Client: The target is an ArsR family transcriptional regulator from Methanobacteriaceae: MKSCEIGGKNPNCDQIKRLKKITSEMPGDDEIYKDSETIKALADPTRLKIVYLLRYGELCVCEIMEALEKPQATVSHHLNILKNAGFLKWRKEGVWTHYRLSNSKIHENINELLKNH

The starting design is a 74-residue minibinder: MNEAKEYFTEEELDQYAEIYQNFFDEYEARNGKPPTAEDVEEMVEEILEDDPDSVSYYELMLYFFEKYAEKLKQ

The predicted pose of the binder on its target:
Amino acid sequence: MKSCEIGGKNPNCDQIKRLKKITSEMPGDDEIYKDSETIKALADPTRLKIVYLLRYGELCVCEIMEALEKPQATVSHHLNILKNAGFLKWRKEGVWTHYRLSNSKIHENINELLKNH
Amino acid sequence: MNEAKEYFTEEELDQYAEIYQNFFDEYEARNGKPPTAEDVEEMVEEILEDDPDSVSYYELMLYFFEKYAEKLKQ
């Protein structure tokens, strides 16, 4: 008995089985949503510049303010978004907060994503 | 006015508390005095000018400033 037809009312059964396997291997809806929000954290010119600045190591908020010529509240806002998305880690040294990329390869990985063929 | 609880749970707000305390401490160290309410409104304007799509995140600034300002009065 034929079970499916391509292009007819019934999809191809082999394609459906393959798609069901792919779907069963996907992260759950909550994880997919969080991945989407993580990618959105990079969708901003200031935040991409912050990632570029931090490729050379740790910087304090004041150094990032100077490099970007932006006020403290604006810089701290963007750092908070990046940190909550998992791109940054921070530590205090006295009263000053220092930030670094959570993975040293984040900048390289972003560039690979944006590279054209 | 302050809508942070419409965007964040109490658990999420607790996670941000240290970050905003650090922010206000750094502000005071840089400026020699804590921010006023007028300063914070200006901060929100600066954030929105640079990141107009960030509605929920600037509400965090307002929320934690209210708590910080209450500590200053006492």

Where do they meet?

Consultant: The site centres on a target helix carrying Q72, A73, S76, H77, N80 and N84. Binder helix 1 lies against it and reaches the target strands bearing W90, K92, W96 and T97. Binder helix 2 and the following loop run from target A73 toward a polar patch around T46, R47, K70 and H78, while helix 3 touches target H77 and I81. All structures and outcomes here are computed, not measured.

Client: The first step is R30M in binder helix 1. Does it gain or lose affinity?

Consultant: Neither; predicted affinity is about the same. Both side chains rest against target M65 and W96, suggesting that arginine's hydrocarbon stem matters more here than its charge. Methionine also reaches target Q72, while binder Y20 loses its hydrogen bond to target N80. R30 stays.

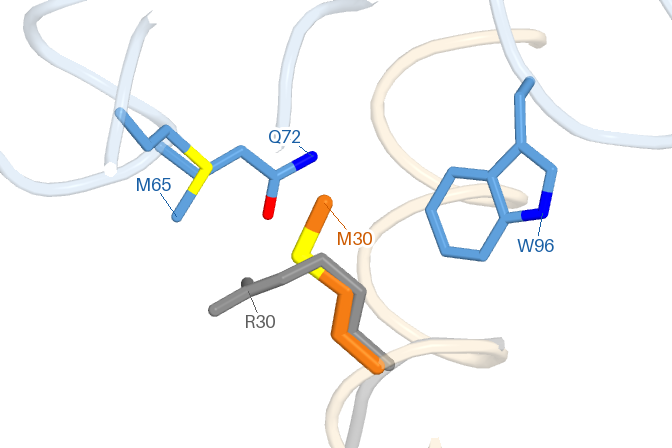
R30M beside target M65, Q72 and W96, with the old side chain gray, the new one orange and target residues blue. Each close-up shows one of several predicted models, with close polar atoms joined by dashes; the description keeps to bonds found in a majority of the models.

Client: Is F23S, in the same helix, likely to gain or lose affinity?

Consultant: It is expected to lose affinity. The ring lies across target Q72, A73 and S76. Serine keeps the backbone hydrogen bond to Q72 but is too small to cover that surface, which probably explains the loss. Binder Y20 also lets go of target N80.

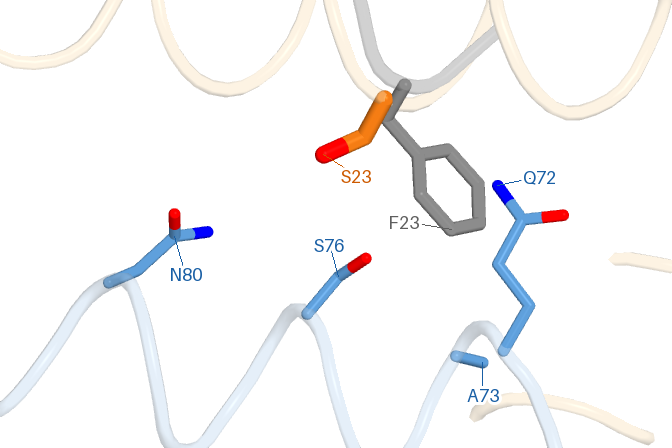
F23S with target Q72, A73 and S76.

Client: How does Y57F in helix 3 affect the bound state?

Consultant: The modelled bound state is essentially as stable as before. Removing the hydroxyl loses contact with target H77, but the ring still meets target I81. The hydroxyl seems dispensable, though with no gain the mutation is not kept.

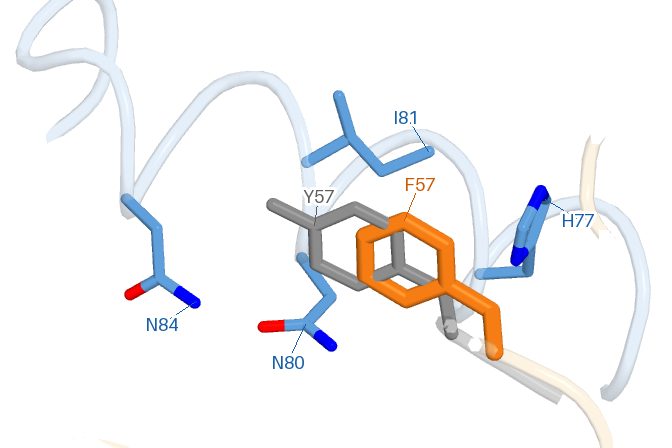
Y57F near target H77 and I81.

Client: What is the binding outcome of D50F in helix 2?

Consultant: Severely impaired binding is predicted. D50 forms a salt bridge with target K70 and hydrogen bonds with target T46 and H78. Phenylalanine can supply none of these, a plausible cause, but the variant cannot be placed reliably, so its contacts are unknown.

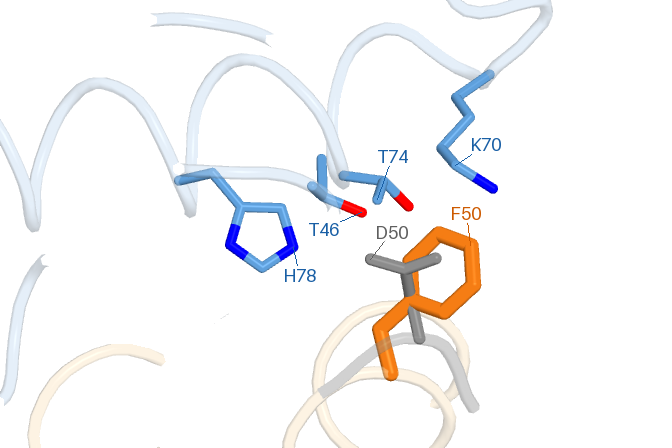
D50F with target T46, K70, T74 and H78.

Client: Does Y27R in helix 1 gain or lose affinity against the best design so far?

Consultant: It loses predicted affinity. Tyrosine only grazes target Q72, and arginine only grazes Q72 and A73, so direct contacts explain little. The cost may be indirect: binder F23 loses its backbone hydrogen bond to target Q72, and binder A29 comes away from target W96.

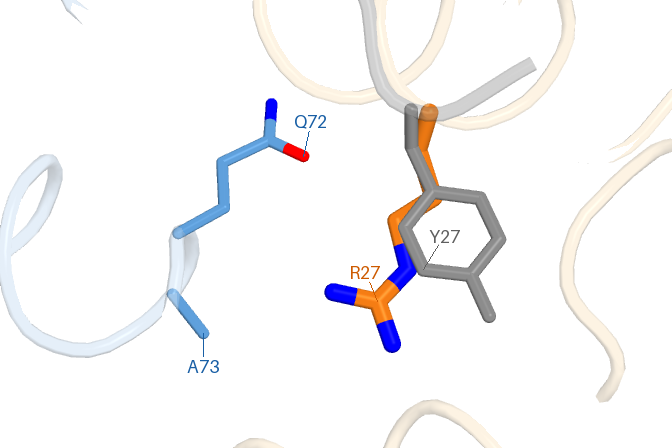
Y27R beside target Q72 and A73.

Client: Which way is I19V, also in helix 1, likely to move affinity?

Consultant: Likely neither way; predicted affinity roughly holds. Isoleucine leans on target K83, whereas the shorter valine meets target N80, and binder Y20's hydrogen bond to N80 goes. It looks like an even trade, and I19 stays.

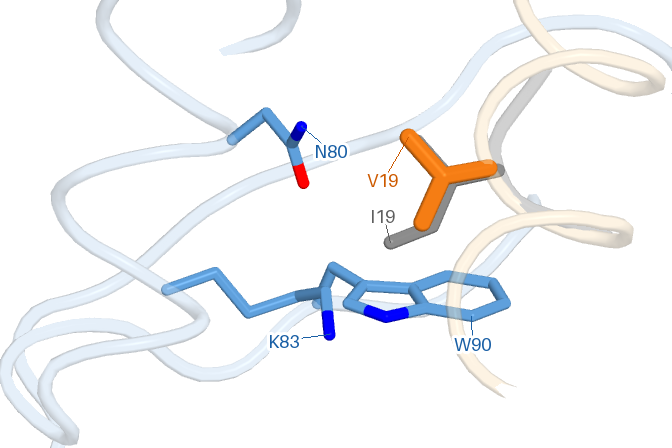
I19V with target N80, K83 and W90.

Client: What does E46L in helix 2 do to the bound state?

Consultant: Its computed stability hardly changes. Glutamate and leucine both sit against target P71, so that contact apparently needs no charge. The starting sequence remains the best design so far.

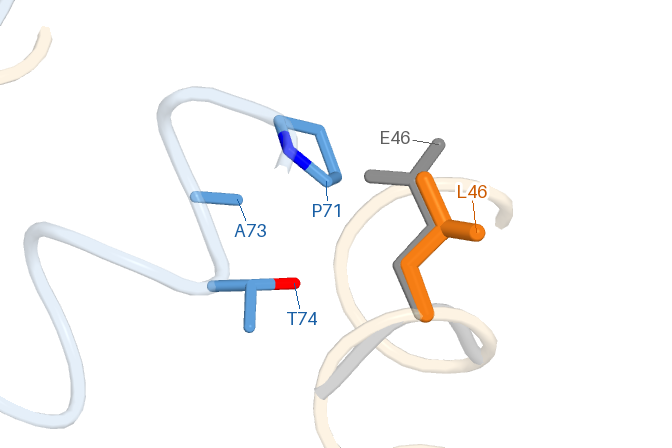
E46L near target P71, A73 and T74.

Client: How would you characterise binding with D51Y, in the loop after helix 2?

Consultant: Greatly impaired, by prediction. D51 makes a salt bridge with target R47 and a hydrogen bond to target H77. Tyrosine gives up both and bonds to target T46 and H78, while binder D50 loses its contacts with target T46 and T74. Easing the like-charge crowding near target D44 apparently cannot pay for disrupting this network.

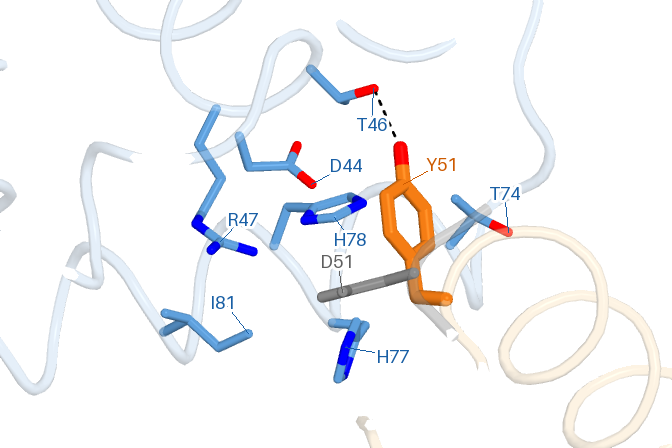
D51Y among target D44, T46, R47, H77 and H78.

Client: Does I19F gain or lose affinity?

Consultant: It gains predicted affinity and becomes the best design so far. Where isoleucine touches target K83, phenylalanine lies over target S76 and N80, and binder N22 gains contact with target W90. The broad ring probably covers this helix face better, outweighing the lost hydrogen bond from binder Y20 to target N80.

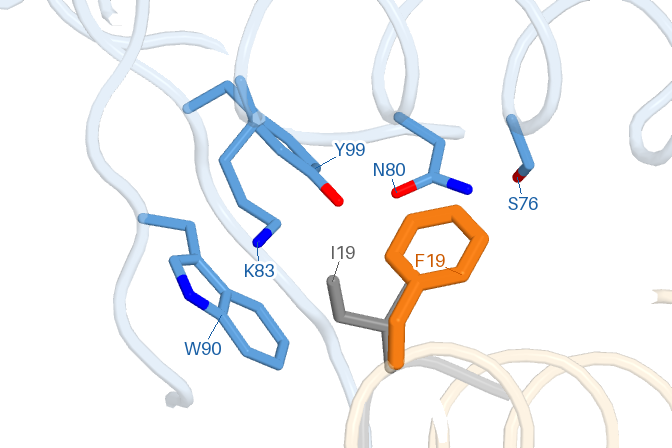
I19F with target S76, N80, K83 and W90.

Client: With F19 carried forward, is E26D in helix 1 likely to gain or lose affinity?

Consultant: It is expected to lose a great deal. E26 fits against target V95, W96 and T97, hydrogen bonding to both the backbone and side chain of T97. Aspartate, one carbon shorter, keeps the side-chain bond and finds a salt bridge with target K92, but loses the packing and the backbone bond. With charge unchanged, reach seems decisive.

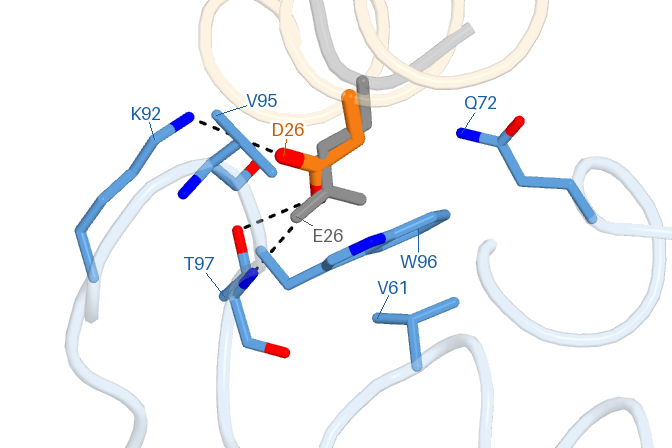
E26D with target K92, V95, W96 and T97.

Client: What is the impact of F19D on the bound state?

Consultant: It is predicted to be strongly destabilised. No trustworthy bound arrangement emerges for this variant. Presumably a small, charged group that prefers water cannot replace the ring covering target S76 and N80.

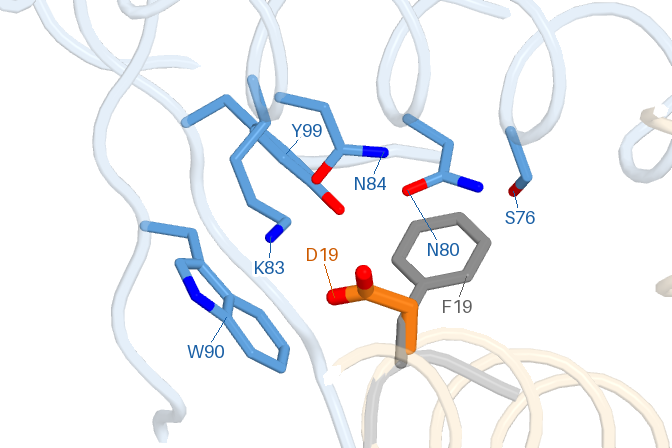
F19D laid onto the earlier design's pose, near target S76, N80 and K83.

Client: How does binding fare with M43I in helix 2?

Consultant: Modelled binding is badly impaired. Both residues touch target A73, but binder D50 loses its hydrogen bond to target T46. Isoleucine branches next to the backbone and might shift how the helix sits, though the contacts don't account for so large a drop.

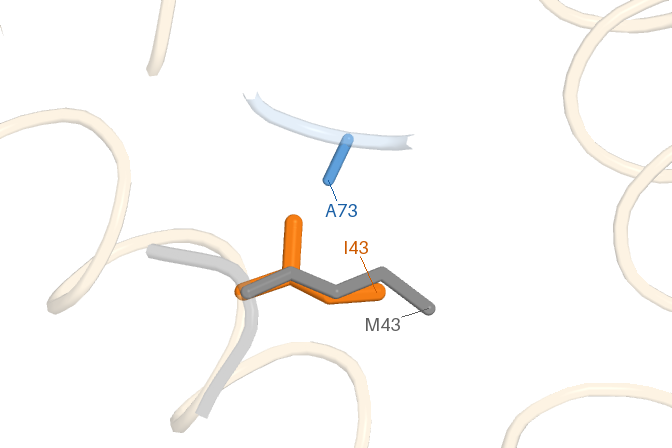
M43I beside target A73.

Client: Does E26N gain or lose affinity?

Consultant: It loses affinity in the prediction. Asparagine hydrogen bonds to the backbone of target V95 and touches W96, but glutamate's bonds to target T97 are gone, and binder A29 leaves target W96. Again a shorter side chain seems unable to reproduce glutamate's hold on the strand.

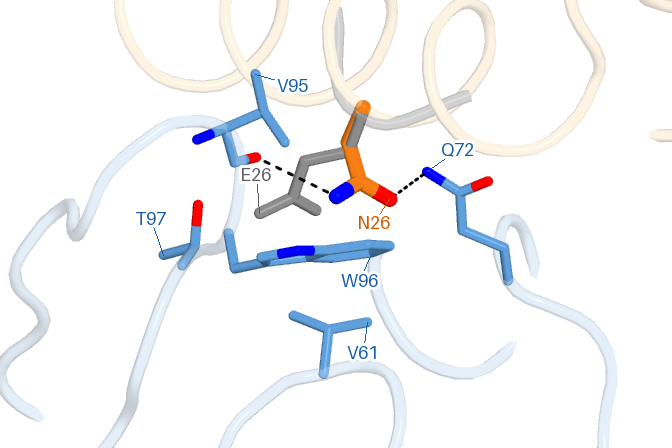
E26N with target V95, W96 and T97.

Client: Is I47L in helix 2 predicted to gain or lose affinity?

Consultant: It is predicted to lose affinity. Isoleucine spans target A73 and H77, while leucine reaches only H77. Binder R30 gains a hydrogen bond to target Q72, but binder D50 and N22 lose their links to target T46 and W90, respectively. Leucine and isoleucine are isomers, so shape is the probable cause.

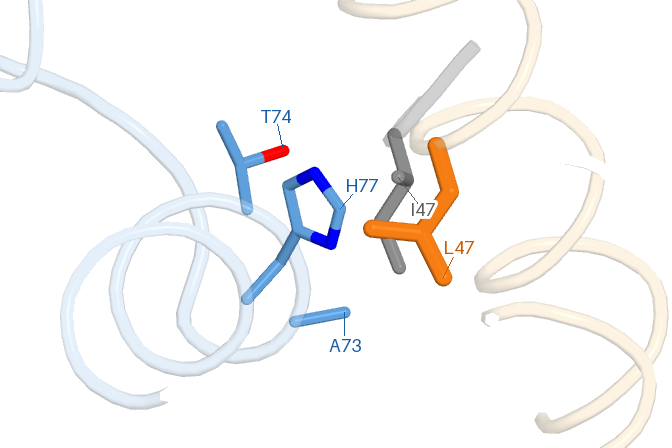
I47L with target A73, T74 and H77.

Client: How does the bound state respond to F19Y?

Consultant: It is destabilised in the model. The ring still covers target S76 and N80, and tyrosine adds hydrogen bonds to the target backbone at S76 and H77. However, binder Y16 parts from target N84, and binder Y57 from target I81. Accommodating the hydroxyl may cost more than its bonds return.

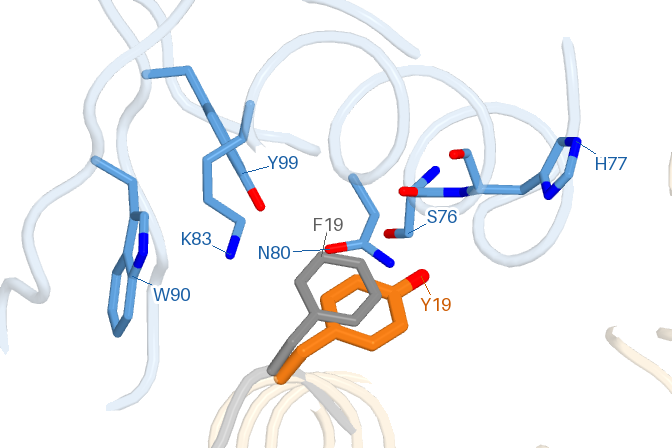
F19Y with target S76, H77 and N80.

Client: What is the binding outcome of M43D?

Consultant: Impaired binding is expected. Aspartate touches target A73 just as methionine does, so the contacts offer no explanation. A charge may simply be a poor partner for alanine's methyl group.

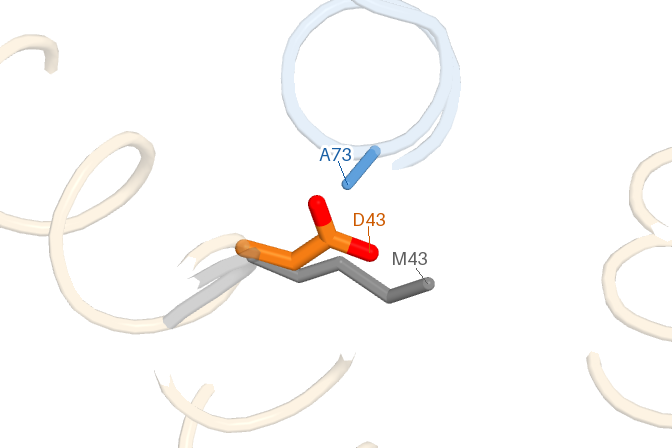
M43D beside target A73.

Client: And does M43L gain or lose affinity?

Consultant: It loses computed affinity. Contact with target A73 persists, binder F19 reaches target W90, and binder D25 pairs with target K92, but binder D50's hydrogen bond to target T46 breaks. Being hydrophobic seems insufficient here; methionine's flexibility may matter too.

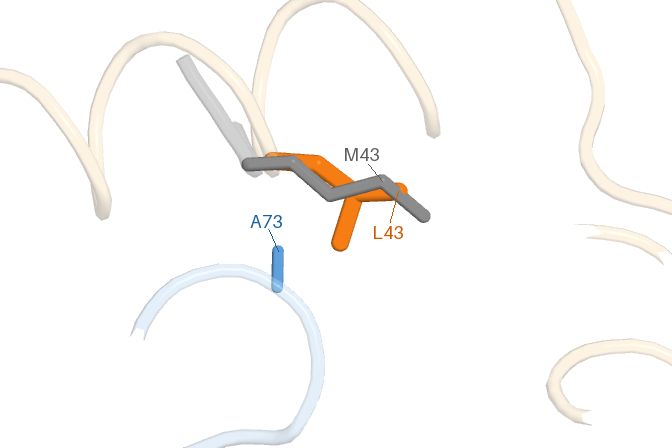
M43L beside target A73.

Client: Is Y16N in helix 1 likely to gain or lose affinity?

Consultant: It is expected to gain, and it joins F19 in the best design so far. Tyrosine rests on target N80 and N84 and hydrogen bonds to N84; asparagine hydrogen bonds to both. Binder Y20 also regains its bond to target N80, and binder F19 adds contact with target K83. The compact amide plausibly matches the target's amides while letting its neighbours settle.

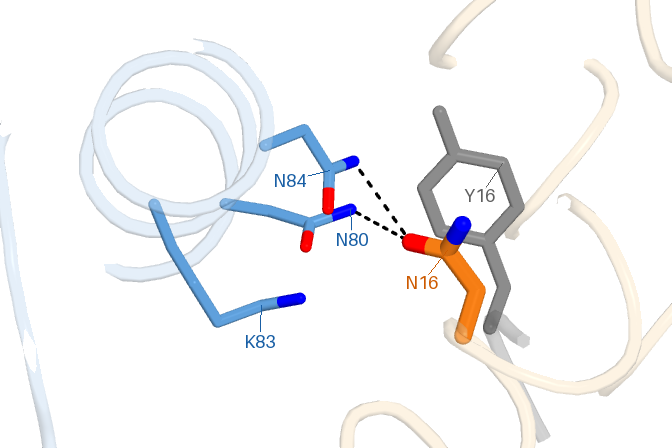
Y16N with target N80, K83 and N84.

Client: On that design, how does the step M43T affect the bound state?

Consultant: It is heavily destabilised, according to the prediction. Threonine still meets target A73, and binder Y57 gains a hydrogen bond to target N84, but binder D50 loses its bond to target T46. Threonine branches beside the backbone like isoleucine, so that shape may fit especially poorly here.

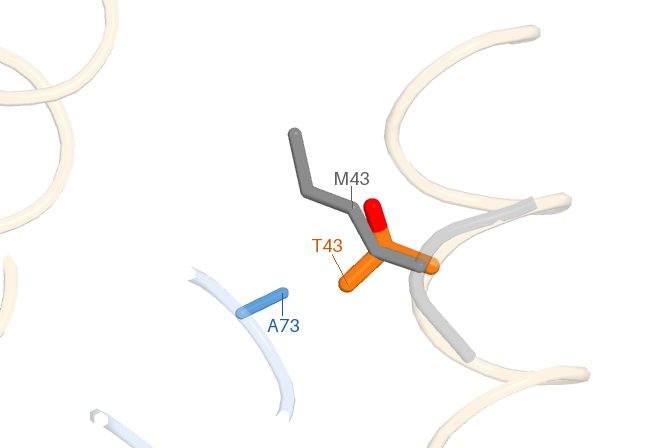
M43T beside target A73.

Client: Which design is best overall?

Consultant: The one carrying Y16N and I19F, predicted to bind far better than the start, with a confidently modelled interface: MNEAKEYFTEEELDQNAEFYQNFFDEYEARNGKPPTAEDVEEMVEEILEDDPDSVSYYELMLYFFEKYAEKLKQ

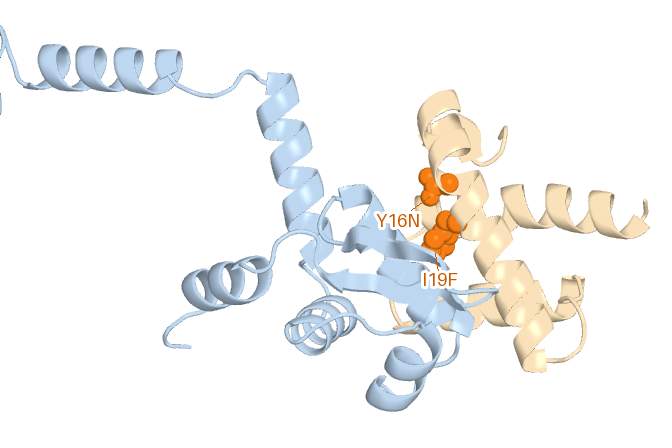
The final complex, with the target pale blue, the binder pale orange and the changed side chains, N16 and F19, as orange spheres.

Client: So what does this target want from a binder?

Consultant: Along the target's central helix, the predictions favor phenylalanines at binder positions 19 and 23, with a small amide at 16 to pair with target N80 and N84. At binder 26 they favor glutamate, long enough to engage the backbone of target T97. Over target A73 they favor binder M43 and I47, and at the polar patch, binder D50 and D51 paired with target K70 and R47. Binder positions 30, 46 and 57 each tolerate the one less polar replacement tried.

The predictions argue against aromatics at binder 50 or 51, shorter side chains at 23 or 26, aspartate or tyrosine at 19, leucine at 47, and branched or acidic residues at 43. Even a mutation that adds a hydrogen bond or salt bridge can lower predicted affinity, so check what it and its neighbours give up.